User: An arginine sits in a loop of my target, a DUF6894 family protein from Phyllobacteriaceae, beside a helix rich in acidic residues. What suits an antibody Fv at this site?

The target is: MPRYFFHVAGECARTAANSDIELPDPNAAWSEAITTCGEMIKDLDGTLPIGTDWKMEVADDDGPIFVISVRSARLR

The starting Fv is: VH: DVKLVESGGGLVKLGGSLKLSCAASGFTDDSPKMSWVRQTPEKRLELVAVIYYSGSIRYYPDTVKGRFTISRDNAQNTLYLQMSSLKSEDTALYYCARKYKVDGKINDYWGQGTTLTVSS VL: DVVMTQTPLSLPVSLGDQASISCRSSQSLLLSNGINLLHWYLQKPGQSPKLLIYKASIRASGVPDRFSGSGSGTDFTLKISRVEAEDLGVYFCSQSFTQFVTFGGGTKLEIK

Predicted structure:
């Protein structure tokens, strides 16, 4: 099965957390990225600063495939 | 009451293998990430492995990467640590741990640990 | 890796004394919103570590108010206003700023 690499960046990111895993196809990798992104943000326990960037990049052996970006802003 | 119970420790020869288990019960929140942390004979605490709920995202410090594998069975609320190519420095008391939030306050729950002794 | 340095390694006290334990990190643990990702644990004899203080100054559930945490960035202090026998054990600081949680070497609080 193809290998996929998950990399998280931004303040509060697990910056060294390159996890490689074998998944059947890019749709499976996207599904995993969405699920894990939610778990990681929940694990921050509300410590993520407003206005900072947080993102998860997913790649295969040919390079980056997709990214999830989480952004926030104070409006008042 | 929440409970984490580690098991499977023992005496293993250099280069040997062993699988640890951690049974979780009483937790009412969604299953969070879980960790293995070890305490050396010198009493130092070291993170050994982390696994997220889906089981796909796992990470390890360089000291054990390639030799240890963390896994979980969410249907049975059980966490595992498969260890191979064991070295004398792997001798330690191994804890499983997770967070549990109660009344808006965070707590860490650690089991009582299971001992691995690596002999020559 | 983030190196956590605790001082002293051993702290002998009499019951009722004030105790102070220092923890220094090799990099700042301060987030841009003012939160420090520094935590304190107590391991009593024969027990697993238990969370005492999180985010530098917040007491975990059930922790008596004689325990207080302070500091920011790289320098942190745990204080016990009046030491009781149940406070004896080894105190560890830890950081969760990075993916790999790291711990200080511990401070043993013991009776003179």
């Amino acid at each position: 099965m193809p290998r996929y690499f998950f990399h998280v960046a931004g303040e509060c990111a697990r910056t060294a957390a390159n996890s490689d895993i074998e998944l059947p196809d890019p749709n499976a990798a996207w599904s995993e990225a969405i699920t894990t992104c939610g778990e990681m943000i929940k694990d921050l326990d509300g410590t993520l600063p407003i206005g900072t960037d947080w993102k998860m990049e997913v790649a295969d052996d040919d390079g980056p495939i997709f990214v999830i970006s989480v952004r926030s802003a104070r409006l008042r | 009451d929440v409970k984490l119970v580690e098991s499977g420790g023992g005496l293993v020869k250099l280069g040997g293998s062993l699988k640890l288990s951690c049974a979780a019960s009483g937790f009412t929140d969604d299953s969070p990430k879980m960790s293995w942390v070890r305490q050396t004979p010198e009493k130092r605490l070291e993170l050994v492995a982390v696994i997220y709920y889906s089981g796909s995202i796992r990470y390890y410090p360089d000291t054990v990467k390639g030799r240890f594998t963390i896994s979980r069975d969410n249907a049975q609320n059980t966490l595992y640590l498969q260890m191979s190519s064991l070295k004398s420095e792997d001798t330690a008391l191994y804890y499983c741990a997770r967070k549990y939030k109660v009344d808006g306050k965070i707590n860490d729950y650690w089991g009582q640990g299971t001992t691995l002794t690596v002999s020559s | 890796d983030v190196v956590m340095t605790q001082t002293p390694l051993s702290l002998p006290v009499s019951l009722g004394d004030q105790a102070s334990i220092s923890c220094r990190s090799s990099q700042s643990l301060l987030l841009s919103n003012g939160i420090n990702l520094l935590h304190w644990y107590l391991q009593k004899p024969g027990q697993s570590p238990k969370l005492l203080i999180y985010k530098a100054s917040i007491r975990a559930s059930g922790v008596p108010d004689r325990f207080s945490g302070s500091g920011s960035g790289t320098d942190f202090t745990l204080k016990i206003s009046r030491v009781e026998a149940e406070d004896l054990g080894v105190y560890f600081c830890s950081q969760s700023f990075t993916q790999f949680v790291t711990f200080g070497g511990g401070t043993k609080l013991e009776i003179k």

Reply: That arginine is R14. Every structure and binding outcome here is a computer prediction, and none is measured. Numbering is sequential along each chain. Binder residues are marked heavy or light, and the rest are the target's. Each mutant is compared with the parent sequence, the best design so far.

User: If the binder carried light F97D, would binding get stronger?

Reply: Yes, it is predicted to strengthen. In CDR-L3, the phenylalanine only grazes A13. The aspartate sits against A13 and hydrogen bonds to the backbone of R14 and T15 and to the T15 side chain. Exposed loop backbone probably suits a small acceptor better than a ring. This becomes the parent sequence.

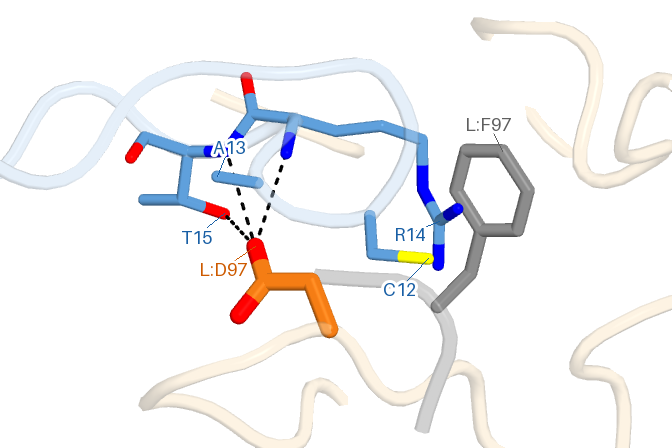
Light F97D is shown with the old side chain gray, the new one orange and target C12, A13, R14 and T15 blue. The close-ups each come from a single predicted structure, whose polar contacts are dashed; the text counts only contacts that most of the models share.

User: Tell me if heavy S56K with light S96D compromises binding.

Reply: No, predicted binding is about the same. Heavy 56 trades a hydrogen bond to E32 for contact with I21 and E32. Light 96 keeps its bond to R14, made through its backbone and so available to either residue. Neither swap is kept.

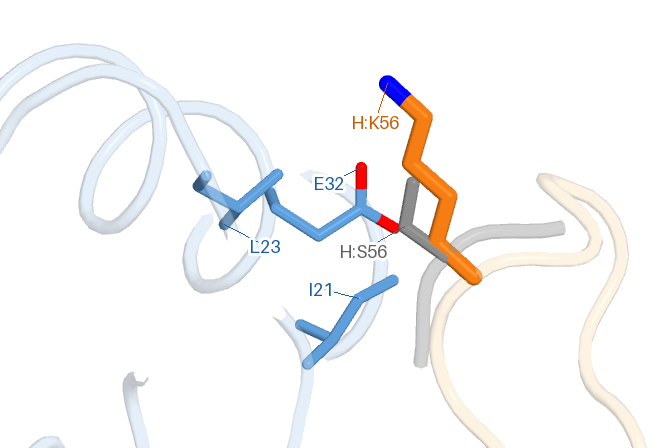
Heavy S56K is shown with target I21, L23 and E32.

User: Do heavy Y59K, light L29N and light T98D render the binder less effective?

Reply: Yes, far less effective in the model. Light T98 nestles against V8, M40 and W54 and hydrogen bonds to W54; aspartate loses all of that. Heavy K59 gives up the tyrosine's broad contact with A17 through S19 and M40, and light N29 hardly reaches R14. Charges near greasy surfaces are a plausible cause, though the swaps aren't separated.

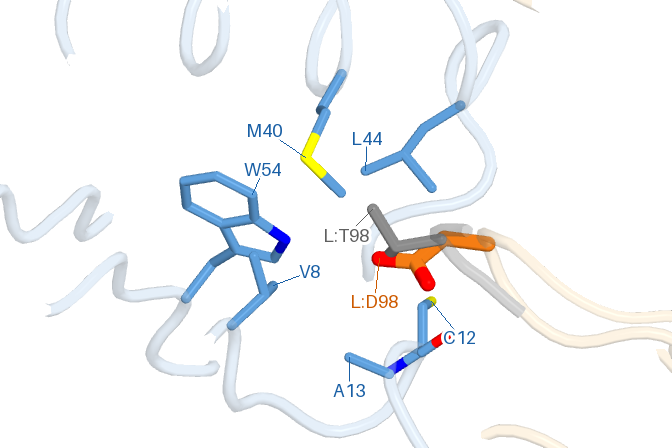
Light T98D is shown with target V8, C12, A13, M40, L44 and W54.

User: Do heavy I57F, light L31D and light T98S reduce binding?

Reply: Yes, the predicted drop is large. Heavy F57 reaches more residues, including M40 and M56, but light D31 loses the leucine's fit against E11, C12 and P49, and light S98 has no stable contact. The lost light-chain packing, or an acid placed near E11, may outweigh anything the ring adds.

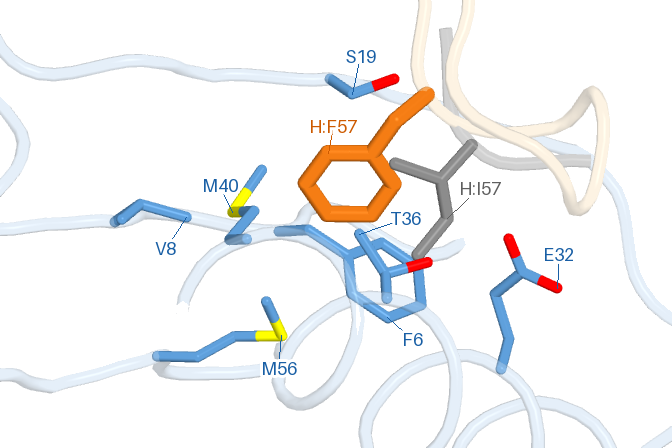
Heavy I57F is shown with target F6, V8, S19, E32, T36, M40 and M56.

User: Are heavy Y59F and heavy V102E likely to hurt the interaction?

Reply: No, they are expected to help. Heavy F59 loses the hydrogen bond to the F6 backbone but still lies against N18, S19 and M40, suggesting that the ring matters more than the hydroxyl. Heavy 102 has no lasting contact before or after. The contacts don't clearly explain the gain, so neither swap gets sole credit. Both enter the parent sequence.

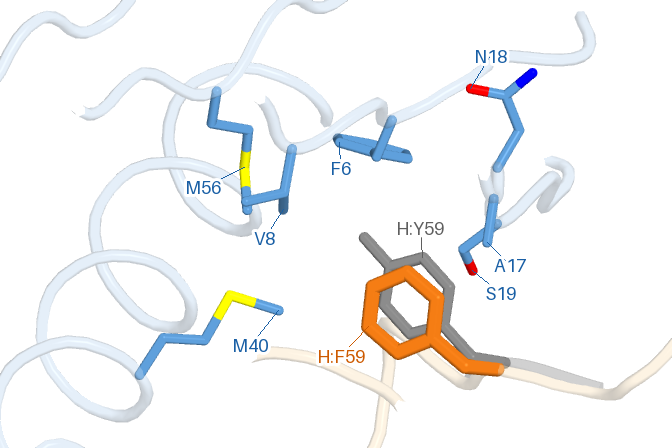
Heavy Y59F is shown with target F6, V8, A17, N18, S19, M40 and M56.

User: Does light S32D reduce how well the binder holds on?

Reply: Yes, the modelled hold is much weaker. This CDR-L1 serine hydrogen bonds to E11 through both backbone and side chain. Aspartate cannot donate like a hydroxyl and probably repels the glutamate. The binder shifts, leaving light D32 against I50.

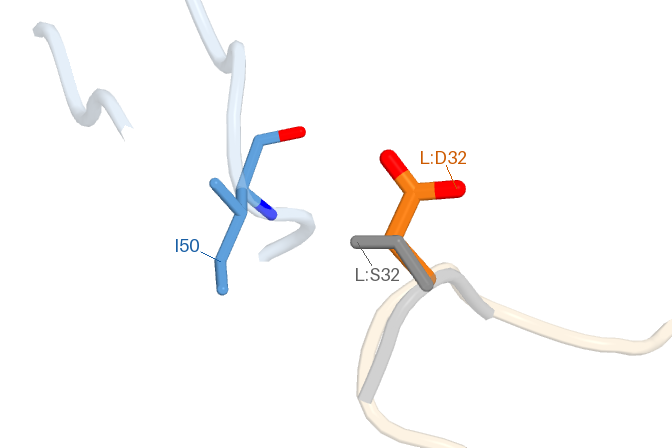
Light S32D is shown with target I50, with the old binder overlaid on the new pose.

User: If the binder carried heavy Y52G, would binding get stronger?

Reply: No, it is predicted to weaken sharply. This CDR-H2 tyrosine lies along the target helix, covering T36, E39, M40 and D43. Glycine merely brushes E39, so the lost surface is the likely cause.

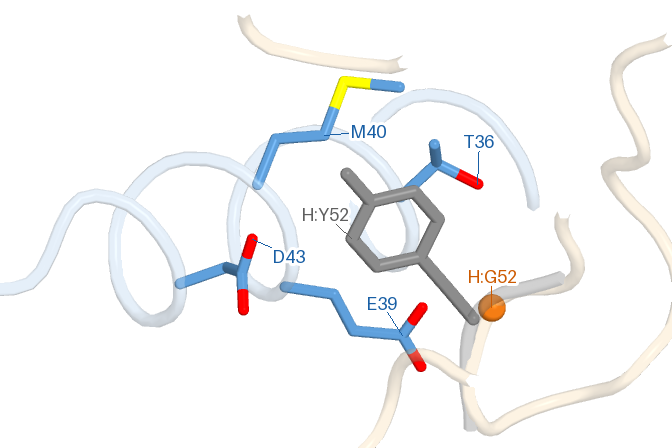
Heavy Y52G is shown with target T36, E39, M40 and D43.

User: Tell me if heavy S56K, heavy R58N and light S96D compromise binding.

Reply: They don't; they strengthen predicted binding. Heavy K56 rests against E32 without the serine's hydrogen bond, while heavy 58 and light 96 keep their backbone bonds to S19 and R14. Nearby, light V2 gains contact with R14, light D97 with C12 and light T98 with L44. Two of these swaps were neutral together earlier, which hints at heavy R58N, but the parent has changed since. All three join the parent sequence.

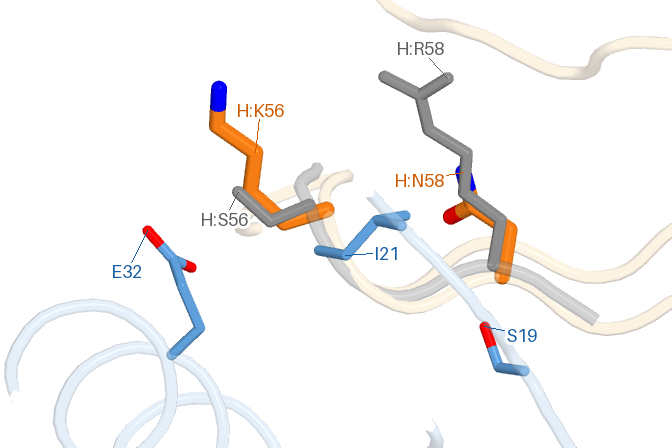
Heavy S56K and R58N are shown with target S19, I21 and E32.

User: Do light N33Y, I35T and L37K render the binder less effective?

Reply: Yes, much less effective, by prediction. Light N33 bonds to the T47 backbone and touches P49, light I35 leans on T47, and light L37 flanks R14. All these contacts go as the binder repositions, with light Y33 landing by I50, G51 and R74. A lysine near R14 may also be repelled.

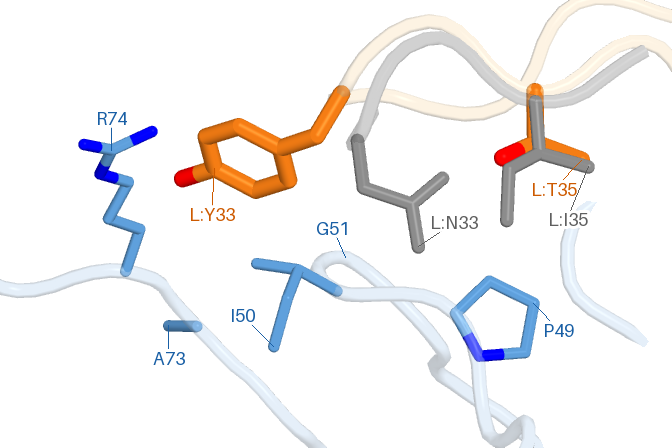
Light N33Y and I35T are shown with target P49, I50, G51, A73 and R74, with the old binder overlaid on the new pose.

User: Do heavy N58F, light N33R and light F100L reduce binding?

Reply: Yes, computed binding falls steeply, and the pose moves. Heavy F58 touches S19 but loses the backbone bond. Light R33 bonds to the G46 backbone instead of T47, and light L100 loses the ring's contact with T15 and A17. Both bulky replacements of light N33 accompany a shift, suggesting a need for something compact, though neither comes alone.

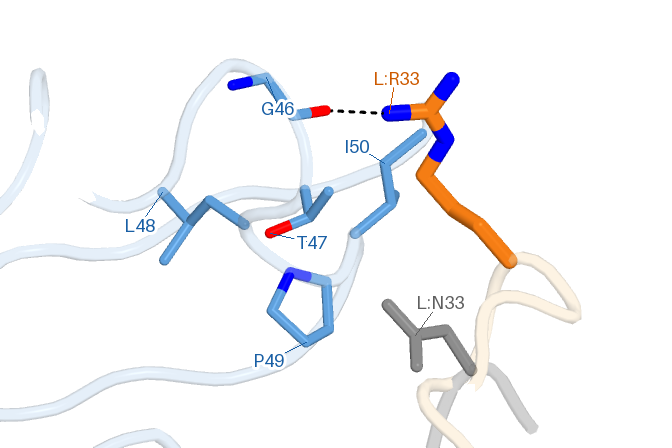
Light N33R is shown with target G46, T47, L48, P49 and I50.

User: Are heavy N107D and light Q99L likely to hurt the interaction?

Reply: No, the predicted interaction stays about the same. Heavy 107 makes no persistent contact either way. Light L99 still touches V8 but drops the hydrogen bond to the T15 backbone, so that bond may be dispensable. The parent sequence stays.

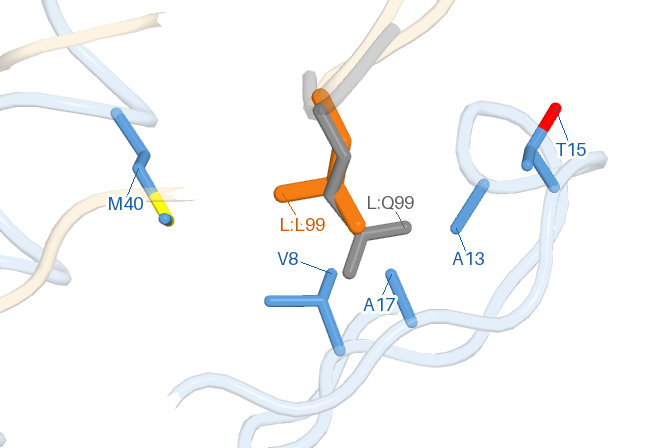
Light Q99L is shown with target V8, A13, T15, A17 and M40.

User: Do heavy N58R, heavy F59Y and light D96T loosen the binder's hold?

Reply: Yes, the predicted hold is reduced. Heavy 58 and light 96 keep their backbone bonds, and heavy Y59 regains its bond to F6 and contact with A17 and N18. However, heavy S54 loses its bonds to E39, and heavy Y52 leaves D43. That rearrangement may be the cost, but it can't be assigned to one swap.

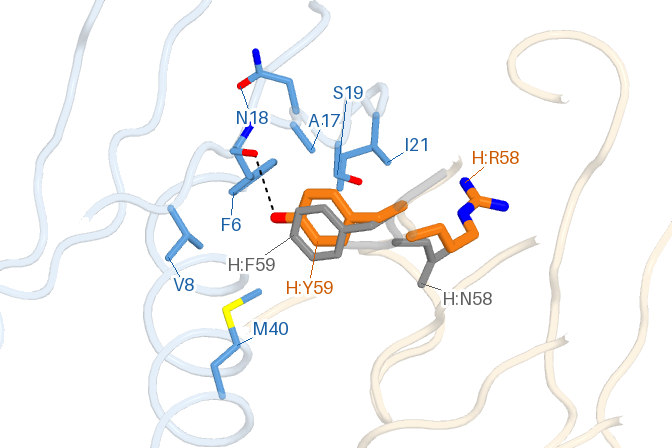
Heavy F59Y and N58R are shown with target F6, V8, A17, N18, S19, I21 and M40.

User: If the binder carried heavy S54F, would binding get stronger?

Reply: No, it is expected to weaken. The serine hydrogen bonds to E39 through backbone and hydroxyl. Phenylalanine keeps the backbone bond and lies against E39, but a ring is probably a poor substitute for a donor beside a carboxylate.

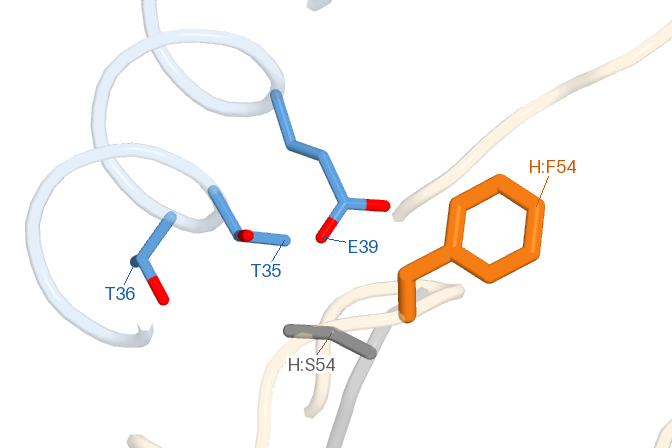
Heavy S54F is shown with target T35, T36 and E39.

User: Tell me if heavy I57F, light L31I and light L37R compromise binding.

Reply: Yes, modelled binding is badly compromised. Heavy F57 adds S19 and I21 to its contacts, and light R37 leaves R14 to bond with T47 and the L44 backbone. Light I31 trades E11, C12 and P49 for T47, and heavy S54 loses E39. As before, the larger ring's extra contacts apparently don't offset the changes around it.

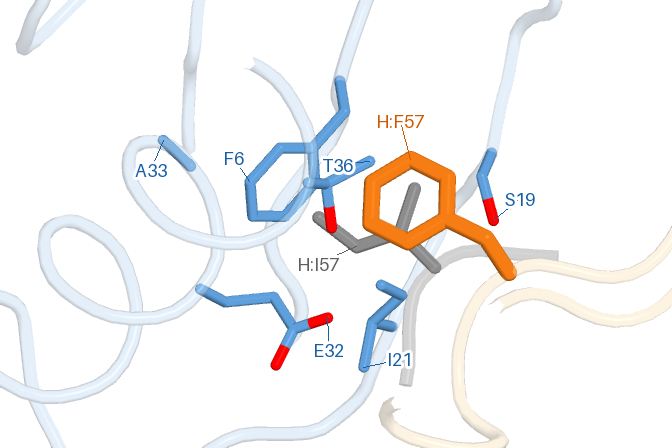
Heavy I57F is shown with target F6, S19, I21, E32, A33 and T36.

User: Do heavy S54F, heavy K101Q and light T98V render the binder less effective?

Reply: Yes, less effective in the prediction. Heavy F54 again lacks the hydroxyl bond to E39, and heavy Q101 loses the salt bridge to D45. Light V98 keeps the backbone pairing with C12 and touches M40 and L44, but loses the side-chain bond to C12 and contact with W54. Heavy S54F alone gives a similar decline, so the other swaps' cost is unclear.

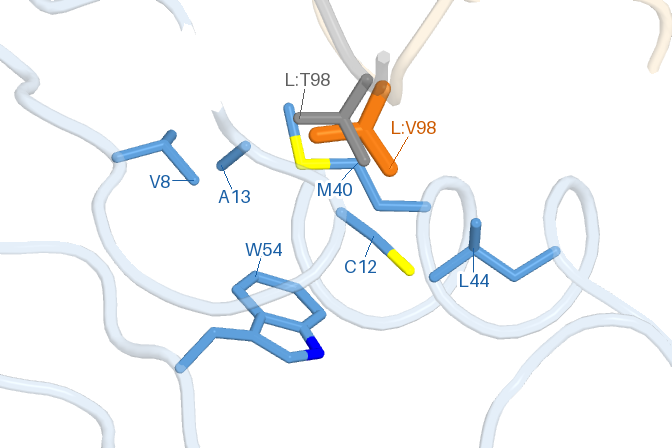
Light T98V is shown with target V8, C12, A13, M40, L44 and W54.

User: Do heavy K33H and light Q95Y reduce binding?

Reply: Yes, predicted binding drops greatly. Histidine, usually uncharged, replaces the lysine's salt bridge to D43 with a hydrogen bond. Light Y95 loses the glutamine's bond to R14 and only skims the loop. Either loss could be responsible.

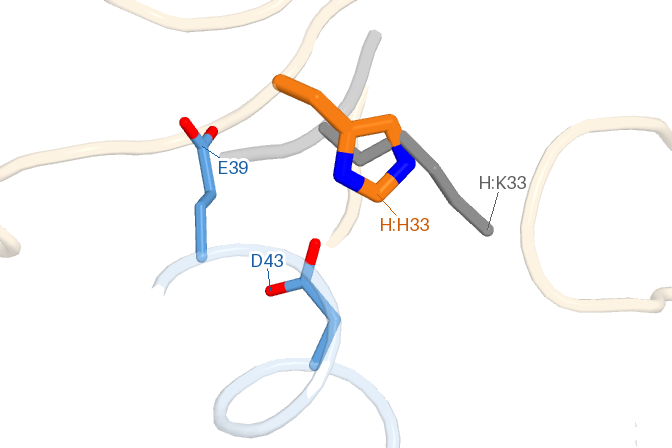
Heavy K33H is shown with target E39 and D43.

User: Which design comes out best, and what does this target want?

Reply: The best carries heavy S56K, R58N, Y59F and V102E with light S96D and F97D. It is predicted to bind far better than the start, with a confidently modelled interface.

Its sequence is: VH: DVKLVESGGGLVKLGGSLKLSCAASGFTDDSPKMSWVRQTPEKRLELVAVIYYSGKINFYPDTVKGRFTISRDNAQNTLYLQMSSLKSEDTALYYCARKYKEDGKINDYWGQGTTLTVSS VL: DVVMTQTPLSLPVSLGDQASISCRSSQSLLLSNGINLLHWYLQKPGQSPKLLIYKASIRASGVPDRFSGSGSGTDFTLKISRVEAEDLGVYFCSQDDTQFVTFGGGTKLEIK

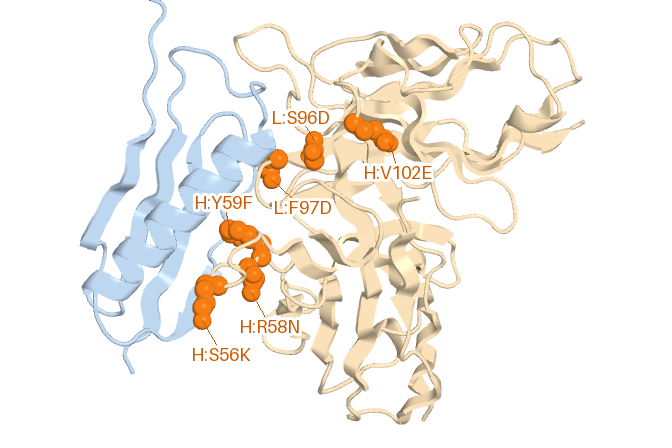
The final complex is shown with the target pale blue, the binder pale orange and the changed side chains as orange spheres.

Along the helix, the predictions favor a broad aromatic at heavy 52, a small donor at heavy 54 for E39, and phenylalanine at heavy 59 against M40. The design also pairs heavy K33 and K99 with D43, heavy K101 with D45, and heavy D30 with K42.

At the loop around R14, they favor aspartate at light 97 to bond to the backbone, and serine at light 32 for E11. Evidence from combined swaps also supports threonine at light 98 between C12 and W54, glutamine at light 95, asparagine at light 33 and leucines at light 31 and 37.

They argue against an acid facing E11, a ring at heavy 54 and stripping the side chain from heavy 52. Less certainly, they disfavor charges beside V8, M40 and W54, and extra bulk at heavy 57 or light 33.